The target is a monooxygenase from Pseudomonadota, possibly just one domain of it.

Target sequence: MATVLVRYHLSNIPPRSDVMEIMMLSAQNKFKGLPHLHSKQFCYDEKTGDGLSVYLWDSRANAEAFFTKEFIDNFTEKFGAVPSLEYYDTLLTVDNRVGDIVVEE

Starting antibody Fv, with heavy and light chains each numbered sequentially: VH: QVQLVESGGGVVQPGRSLRLSCASSGFEYKYGSIHWVRQPPGKGLEWVAFIFMGFNMDYYSDSVKGRFTISRDNSKNTVYLQMNSLRAEDTALYYCARKDNSSDDSFYLEYWGQGTLVTVSS VL: EIVLTQSPSSLSASVQDRVTITCRASQVFFNFQAWFQQKPGKAPKLLIYAANKLSSGVPSRFRGSGSGTDFTLTISSLQPEDFATYYCQQYADGSTTFGGGTKVDIK

This is the structural model for those sequences.
């Protein structure tokens, strides 16, 4: 399991409704049912224009296969912001919605 | 005071090109989205394309993808629909519609123009 | 892609009748669903957005409900000005789609 953080800043600081529209479009069209992706949390602070996406992938290799140079370039073109990516091994998950502690490996 | 005005419709032959314009006023121009929705005579509504005013993202229906291009000029408060390789089935009244000024997380088409007629015939 | 199927395609009703129009989606989506009214020669008018929220200036006799794949427009007491064609829309995916429409006729 791998956790990926994608951070960005939208300098035009769009209202929450615009960002929510984009997030819903990508959730419905790209991420819902996406193989190897366990979850994605879409975060935005409309006071600062700062965005954060938190991904949980079944492996680092699958995460790296998704986050290509093309992904970075397309993201930069669409949003006018260069995203930063941070990768972490996910060792342990607590998910109280399913009521379980999961040792990831 | 919120207004959308379409222009650029007309009669053209198959295979030719036409550019529609959607001029808007009474809106915050750097936010929201503008849609093109068409209605063939006597038929239902068909979504064509939309563009965000604050992002470099545009979307197309499968029926026009590769032939039509939506673009914006925020300095002129105008959205364009470039229609290439026109076909008889593109004959319709073309509306522009805008989502704007929502106080919640909804993105809906509240404002519509009067439409501009495009007729594609030999 | 989400396909919307409206039922019925047409109906006849009397003034003050309760009218129900249904819209069924080919797959589950979030409540980014709308209803529009259109009269001949006029642009569509938004009635309901986000499945159940009434657009500004729309009479309270109009009500949207539903979620997932099944959405409903209800007119609690039909008025003469309500004879029109009604369209459902989803705007949750990038292709944004409309239903085929429901024509509501008097009597």

Nothing here is measured in an experiment; all structures and binding effects are computational predictions.

How do heavy G32T, heavy N56K and light D93E change binding relative to the template, the best design so far?

Result: They are predicted to erode it severely. In the template, heavy Gly32 hydrogen-bonds through its backbone to target Asp18, heavy Asn56 bonds to the backbone of target Glu77 and Lys78, and light Asp93 grazes target Leu25, Gln28 and Asn29. The mutant has no reliable pose, so the responsible edit is unclear.

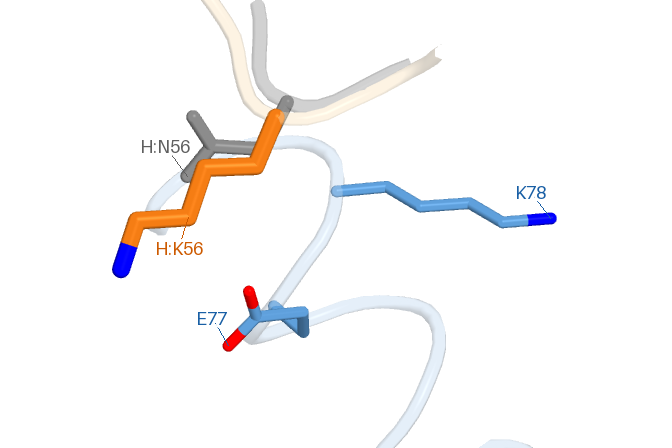
Heavy N56K, laid onto the template's pose near target Glu77 and Lys78, with the old side chain gray, the new one orange and target residues blue. Throughout, dashed lines are the polar contacts of just the one model drawn; the description keeps to bonds found in a majority of the models.

Are heavy G32S and D105Y harmful or helpful?

Result: Harmful, the prediction suggests. Heavy Ser32 keeps the backbone bond to target Asp18, and heavy Tyr105 reaches target Met20, where aspartate had no steady partner. Nearby contacts shuffle, with heavy Tyr31 trading target Pro15 for Asn12, but nothing clearly explains the loss.

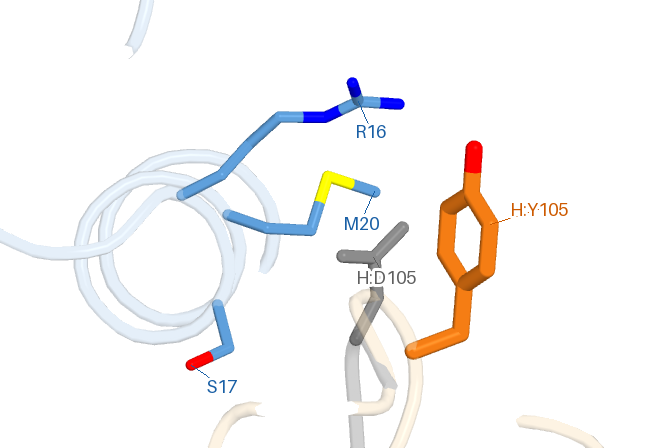
Heavy D105Y with target Arg16, Ser17 and Met20.

Do heavy G32L and F52L compromise binding?

Result: Yes, they are expected to compromise it badly. The ring of heavy Phe52 lies against Glu21, Ile22 and Leu25 on a target helix. Leucine may cover that surface less well, while added bulk at heavy 32 may crowd target Asp18. Without a credible pose, both remain guesses.

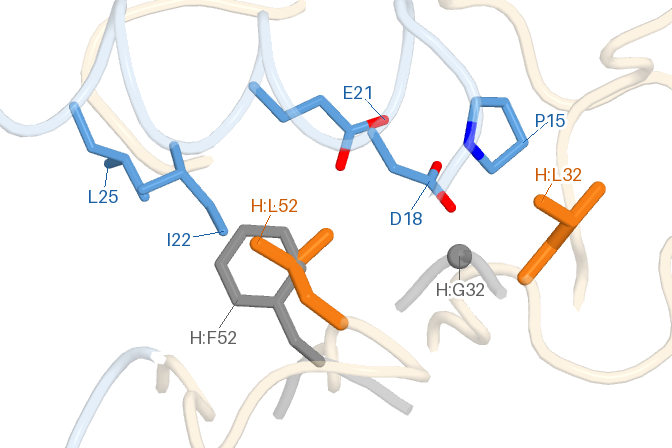
Heavy F52L and G32L with target Asp18, Glu21, Ile22 and Leu25.

Does the mutant with heavy Y31F, heavy D105R and light F29I represent an improvement?

Result: No; predicted binding is about the same. Heavy Phe31 keeps tyrosine's contacts with target Pro14 and Pro15 and adds Asn12 and Ile13, so the hydroxyl seems dispensable. Neither heavy Arg105 nor light Ile29 finds a steady partner, and the residues they replace offered little contact. The template stays.

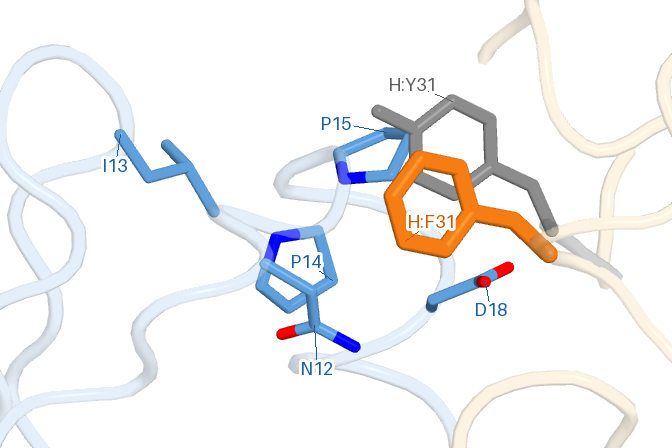
Heavy Y31F with target Asn12, Ile13, Pro14 and Pro15.

What is the binding outcome of heavy Y31F with G54Y?

Result: A predicted improvement, and this mutant becomes the template. Heavy 54 exchanges a backbone hydrogen bond to target Asn12 for a ring lying against Leu10, Asn12 and Pro14. Heavy Phe31 covers the same target loop, and heavy Phe55 shifts from target Pro14 to Asp18. Aromatic faces suit proline rings, which may explain the gain. Y31F brought no benefit in its earlier combination, hinting at G54Y without isolating it.

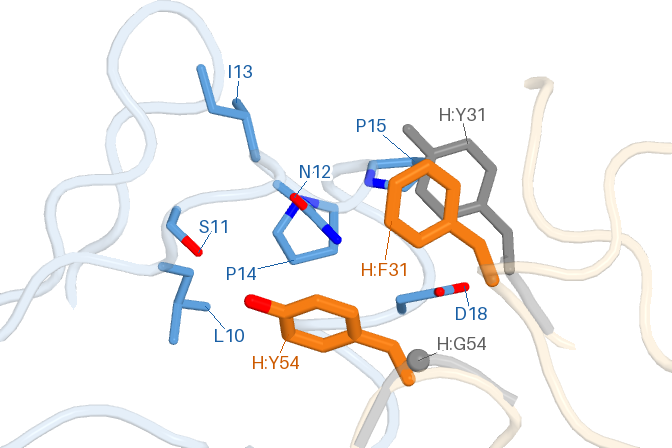
Heavy Y31F and G54Y with target Leu10, Asn12, Pro14 and Pro15.

Would heavy G32N with Y59V count as affinity maturation?

Result: No, computed affinity falls steeply. The edits put a side chain at the backbone contact with target Asp18 and shorten the heavy-chain residue that rests on target Leu25. Crowding or lost packing could be responsible, but the pose is too uncertain to tell.

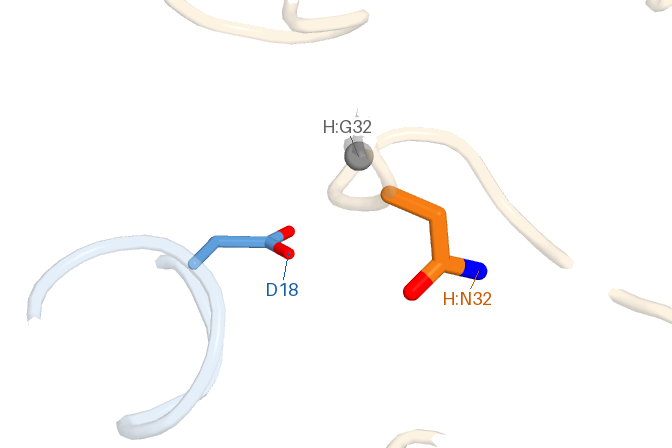
Heavy G32N with target Asp18.

How do heavy N56D, heavy D104Q and light D93Y change binding?

Result: They erode it in the model. Heavy Asp56 loses asparagine's hold on target Glu77 and Lys78, perhaps because a carboxylate cannot donate a hydrogen bond and repels glutamate. Heavy 104 stays marginal. Light Tyr93 adds target Met24 to an existing Gln28 contact, but other interactions disappear, including the template's salt bridge from heavy Asp105 to target Arg16.

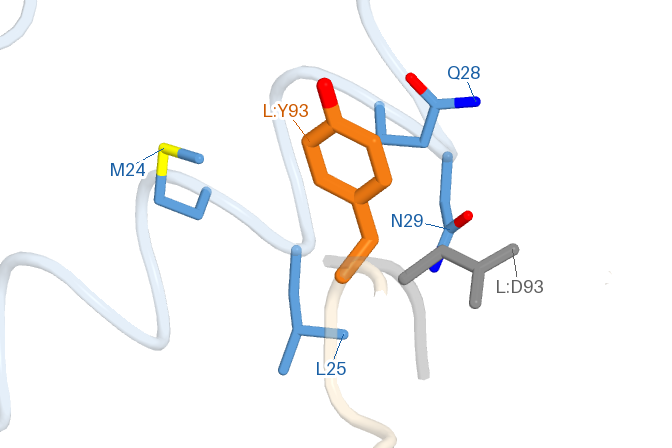
Light D93Y with target Met24 and Gln28.

Are heavy F55W and S106N harmful or helpful?

Result: Harmful, by prediction. Like phenylalanine, heavy Trp55 touches target Leu10, Ile22 and Phe79, and it adds Val19 and a hydrogen bond to the Asp18 backbone. However, heavy Phe31 loses target Asn12 and heavy Tyr54 loses target Leu10, as though the larger ring displaces its neighbors. Heavy 106 gives up only a faint contact with target Ser17.

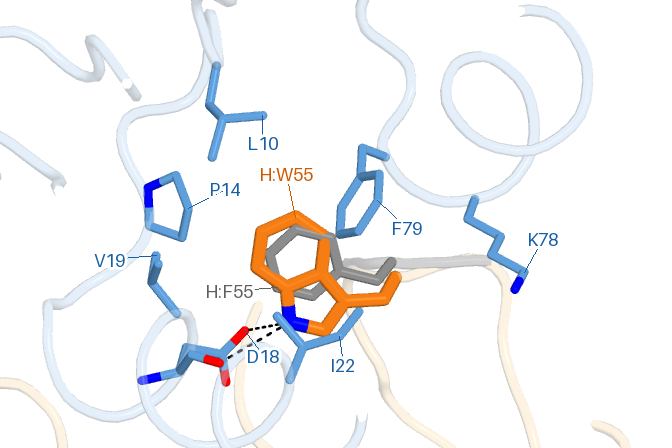
Heavy F55W with target Leu10, Asp18, Val19, Ile22 and Phe79.

Do heavy M57E and light T96R compromise binding?

Result: No, they are a computed improvement, and both enter the template. Light Thr96 had no steady partner, whereas arginine forms a salt bridge with target Glu21, taking over from heavy Lys99. Heavy Glu57 gives up methionine's packing on target Ile22 and Phe79 in this model but stays against Lys78, where negative charge may be welcome. Either edit could contribute.

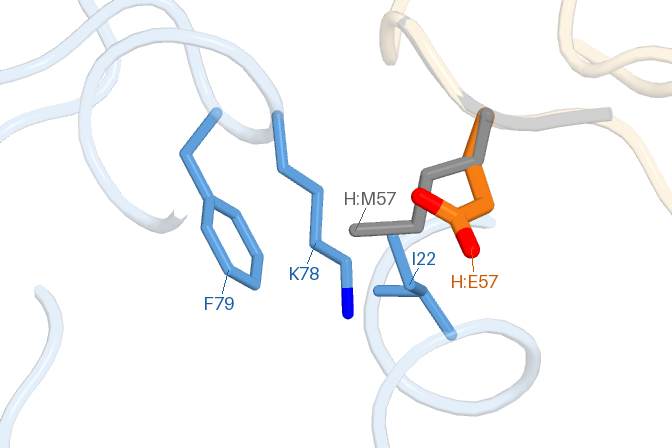
Heavy M57E with target Ile22, Lys78 and Phe79.

Does the mutant with heavy S33T, light F32Y and light A92Y represent an improvement?

Result: Yes, a predicted improvement, and all three edits carry forward. Light Ala92 only brushed target Met24 and Gln28; tyrosine lies against both and hydrogen-bonds to Gln28. That plausibly outweighs two losses: heavy Thr33 lacks serine's hydrogen bond to target Glu21, and light Tyr32 keeps target Met24 but releases Met20.

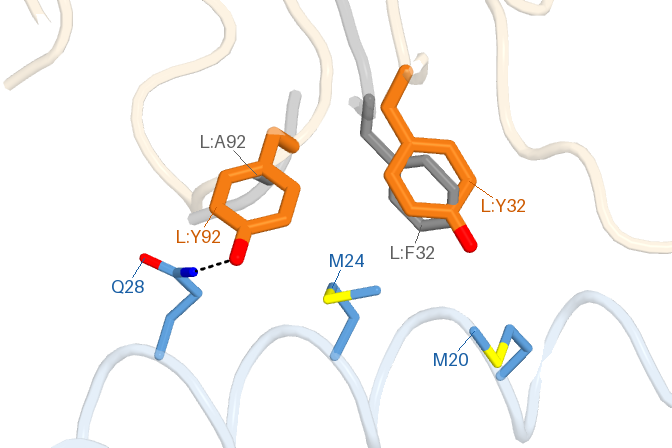
Light F32Y and A92Y with target Met20, Met24 and Gln28.

What is the binding outcome of heavy K99R with N101S?

Result: No meaningful shift is predicted, so the template stays. Heavy Lys99 only skims the target, while arginine hydrogen-bonds to target Ser17 and forms salt bridges with Asp18 and Glu21. Heavy Ser101 also picks up target Pro15. The extra contacts bring no net gain, possibly because stripping water from charged groups offsets their attraction.

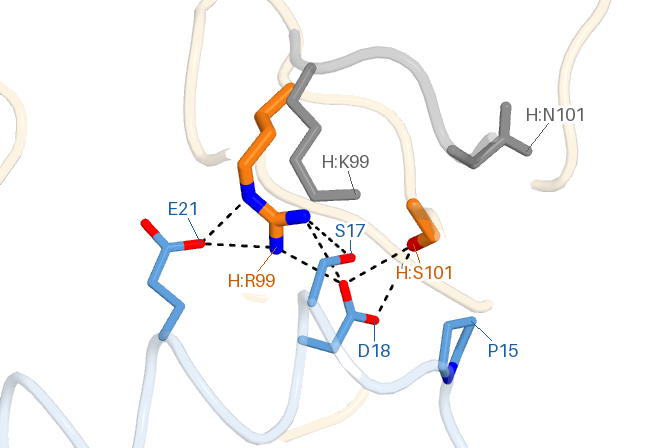
Heavy K99R and N101S with target Pro15, Ser17, Asp18 and Glu21.

Would heavy K99R with light D93G count as affinity maturation?

Result: No, modelled affinity erodes. Heavy Arg99 makes the same polar bonds, and light 93 grazes target Leu25 and Gln28 before and after. The contacts do not explain the decline. Since K99R also appeared in a neutral mutant, suspicion falls on glycine, which may loosen the light-chain loop.

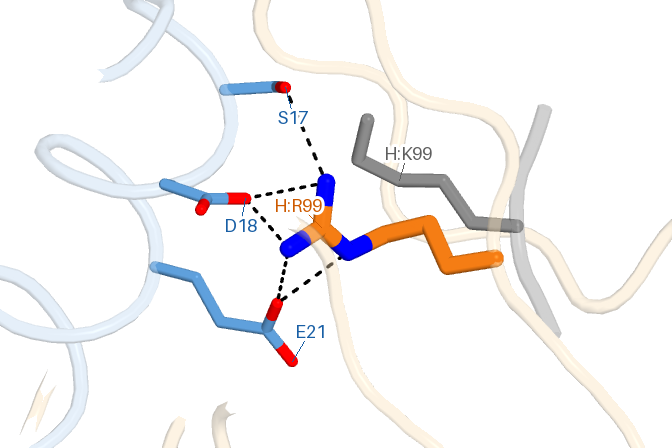
Heavy K99R with target Ser17, Asp18 and Glu21.

How do heavy F50W, F55Y and E57Q change binding?

Result: They erode predicted binding drastically. In the template, heavy Phe50 rests on target Leu25, heavy Phe55 sits in a mostly hydrophobic pocket, and heavy Glu57 touches target Ile22 and Lys78. The edits add bulk, introduce a hydroxyl and remove a charge, respectively. No dependable pose emerges to show which matters.

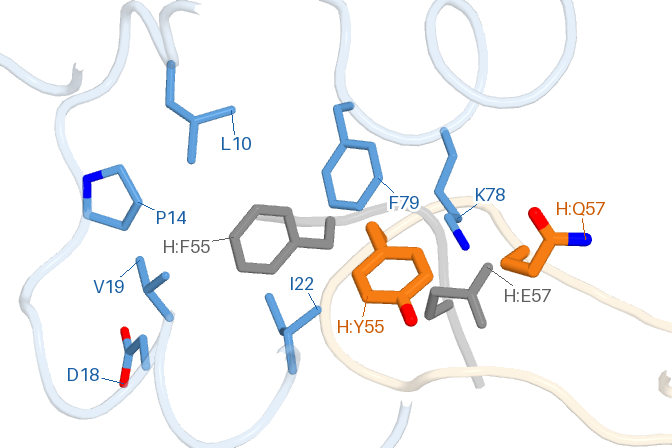
Heavy F55Y and E57Q with target Leu10, Val19, Ile22, Lys78 and Phe79.

Are heavy Y54N, light F29I and light D93G harmful or helpful?

Result: Harmful, according to the model. Heavy Asn54 hydrogen-bonds to target Asn12 but gives up the ring's packing on Asn12 and Pro14, and heavy Phe55 moves from target Val19 to Pro14. Contacts at the light positions stay faint or absent. This fits a preference for a ring at heavy 54, though D93G may share the blame.

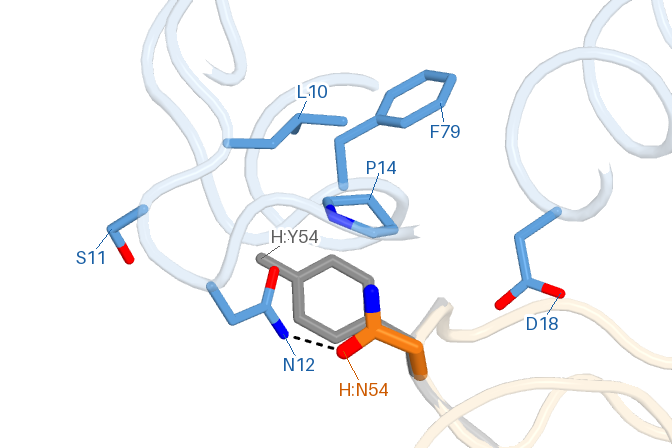
Heavy Y54N with target Asn12 and Pro14.

Do heavy F50I and S103R compromise binding?

Result: Yes, the computed loss is large. Heavy Ile50 keeps phenylalanine's contact with target Leu25 and adds Glu21, while heavy 103 has no steady partner either way. Some contacts appear elsewhere, but heavy Phe107 loses target Met20 and Glu21. The branched isoleucine may change how the antibody sits on the helix.

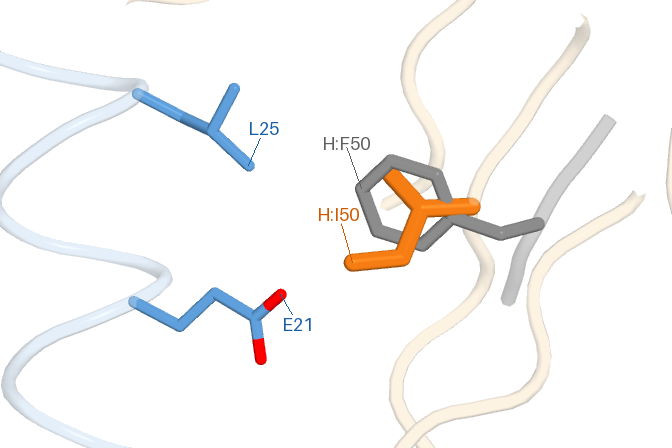
Heavy F50I with target Glu21 and Leu25.

Does the mutant with heavy F55L and D105E represent an improvement?

Result: No, a major regression is predicted. Heavy Leu55 retains target Ile22 and Phe79 but loses Leu10, Asp18 and Val19, apparently underfilling the pocket. Heavy Glu105 keeps aspartate's charge yet loses its salt bridge to target Arg16. Neighboring packing also thins, and the two edits cannot be separated.

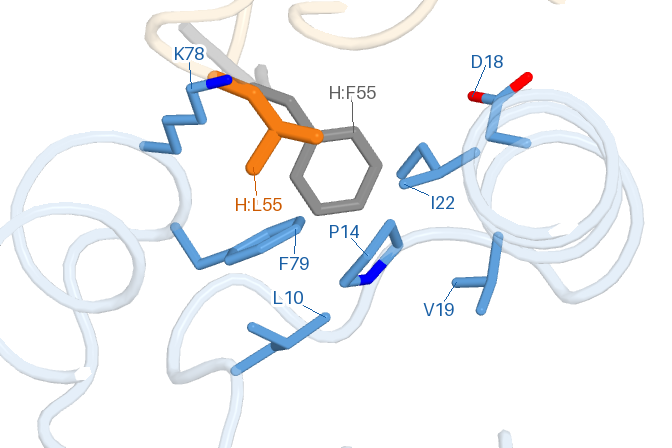
Heavy F55L with target Leu10, Asp18, Val19, Ile22 and Phe79.

What is the binding outcome of heavy G32I with light Y32L?

Result: A sharp predicted reduction. The edits remove the light-chain ring on target Met24 and place a branched side chain beside target Asp18, and no convincing pose remains. Every replacement of heavy Gly32 has fared worse, and only serine, the smallest, kept a reliable pose. That suggests little room here, although each came with other edits.

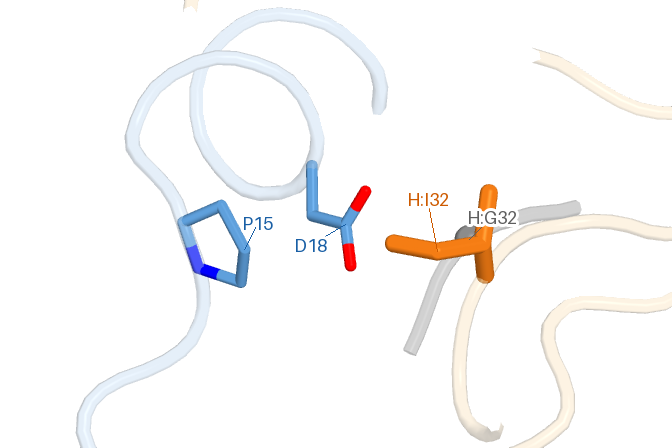
Heavy G32I, laid onto the template's pose near target Pro15 and Asp18.

The best design overall carries heavy Y31F, S33T, G54Y and M57E with light F32Y, A92Y and T96R. It has a confidently modelled interface and is predicted to bind far better than the starting antibody.

Final sequence: VH: QVQLVESGGGVVQPGRSLRLSCASSGFEYKFGTIHWVRQPPGKGLEWVAFIFMYFNEDYYSDSVKGRFTISRDNSKNTVYLQMNSLRAEDTALYYCARKDNSSDDSFYLEYWGQGTLVTVSS VL: EIVLTQSPSSLSASVQDRVTITCRASQVFFNYQAWFQQKPGKAPKLLIYAANKLSSGVPSRFRGSGSGTDFTLTISSLQPEDFATYYCQQYYDGSRTFGGGTKVDIK

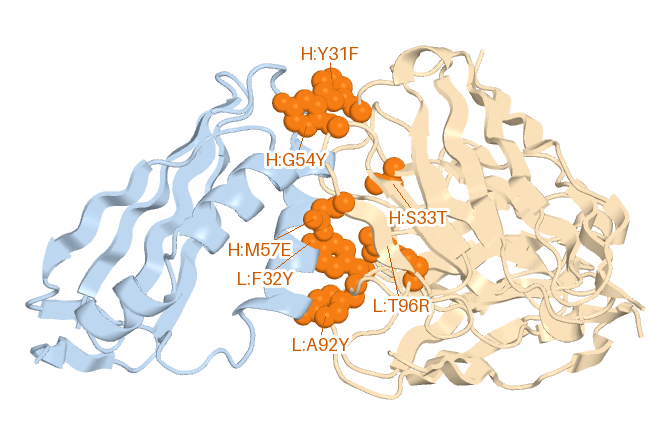
The whole final complex, with the target pale blue, the binder pale orange and side chains that differ from the start as orange spheres.

For this target, the predictions favor broad aromatic coverage. Heavy Phe31 and Tyr54 cover the target loop from Asn12 to Pro15, and heavy Phe55 fills the pocket lined by target Leu10, Val19, Ile22 and Phe79. Along the target helix, heavy Phe50, Phe52 and Tyr59 gather around Leu25, while heavy Phe107, light Tyr32 and light Tyr92 surround Met24.

The favored polar contacts are specific: the heavy Gly32 backbone to target Asp18, heavy Asn56 to target Glu77 and Lys78, heavy Asp105 to target Arg16, light Arg96 to target Glu21, and light Tyr92 to target Gln28. Heavy Glu57 lies beside target Lys78.

Because the edits came in groups, the cautions are inferences. The predictions favor keeping glycine at heavy 32, phenylalanine at heavy 50 and 55, asparagine at heavy 56 and aspartate at light 93. They argue against trading interface rings for smaller side chains, and against assuming that another salt bridge will improve predicted binding.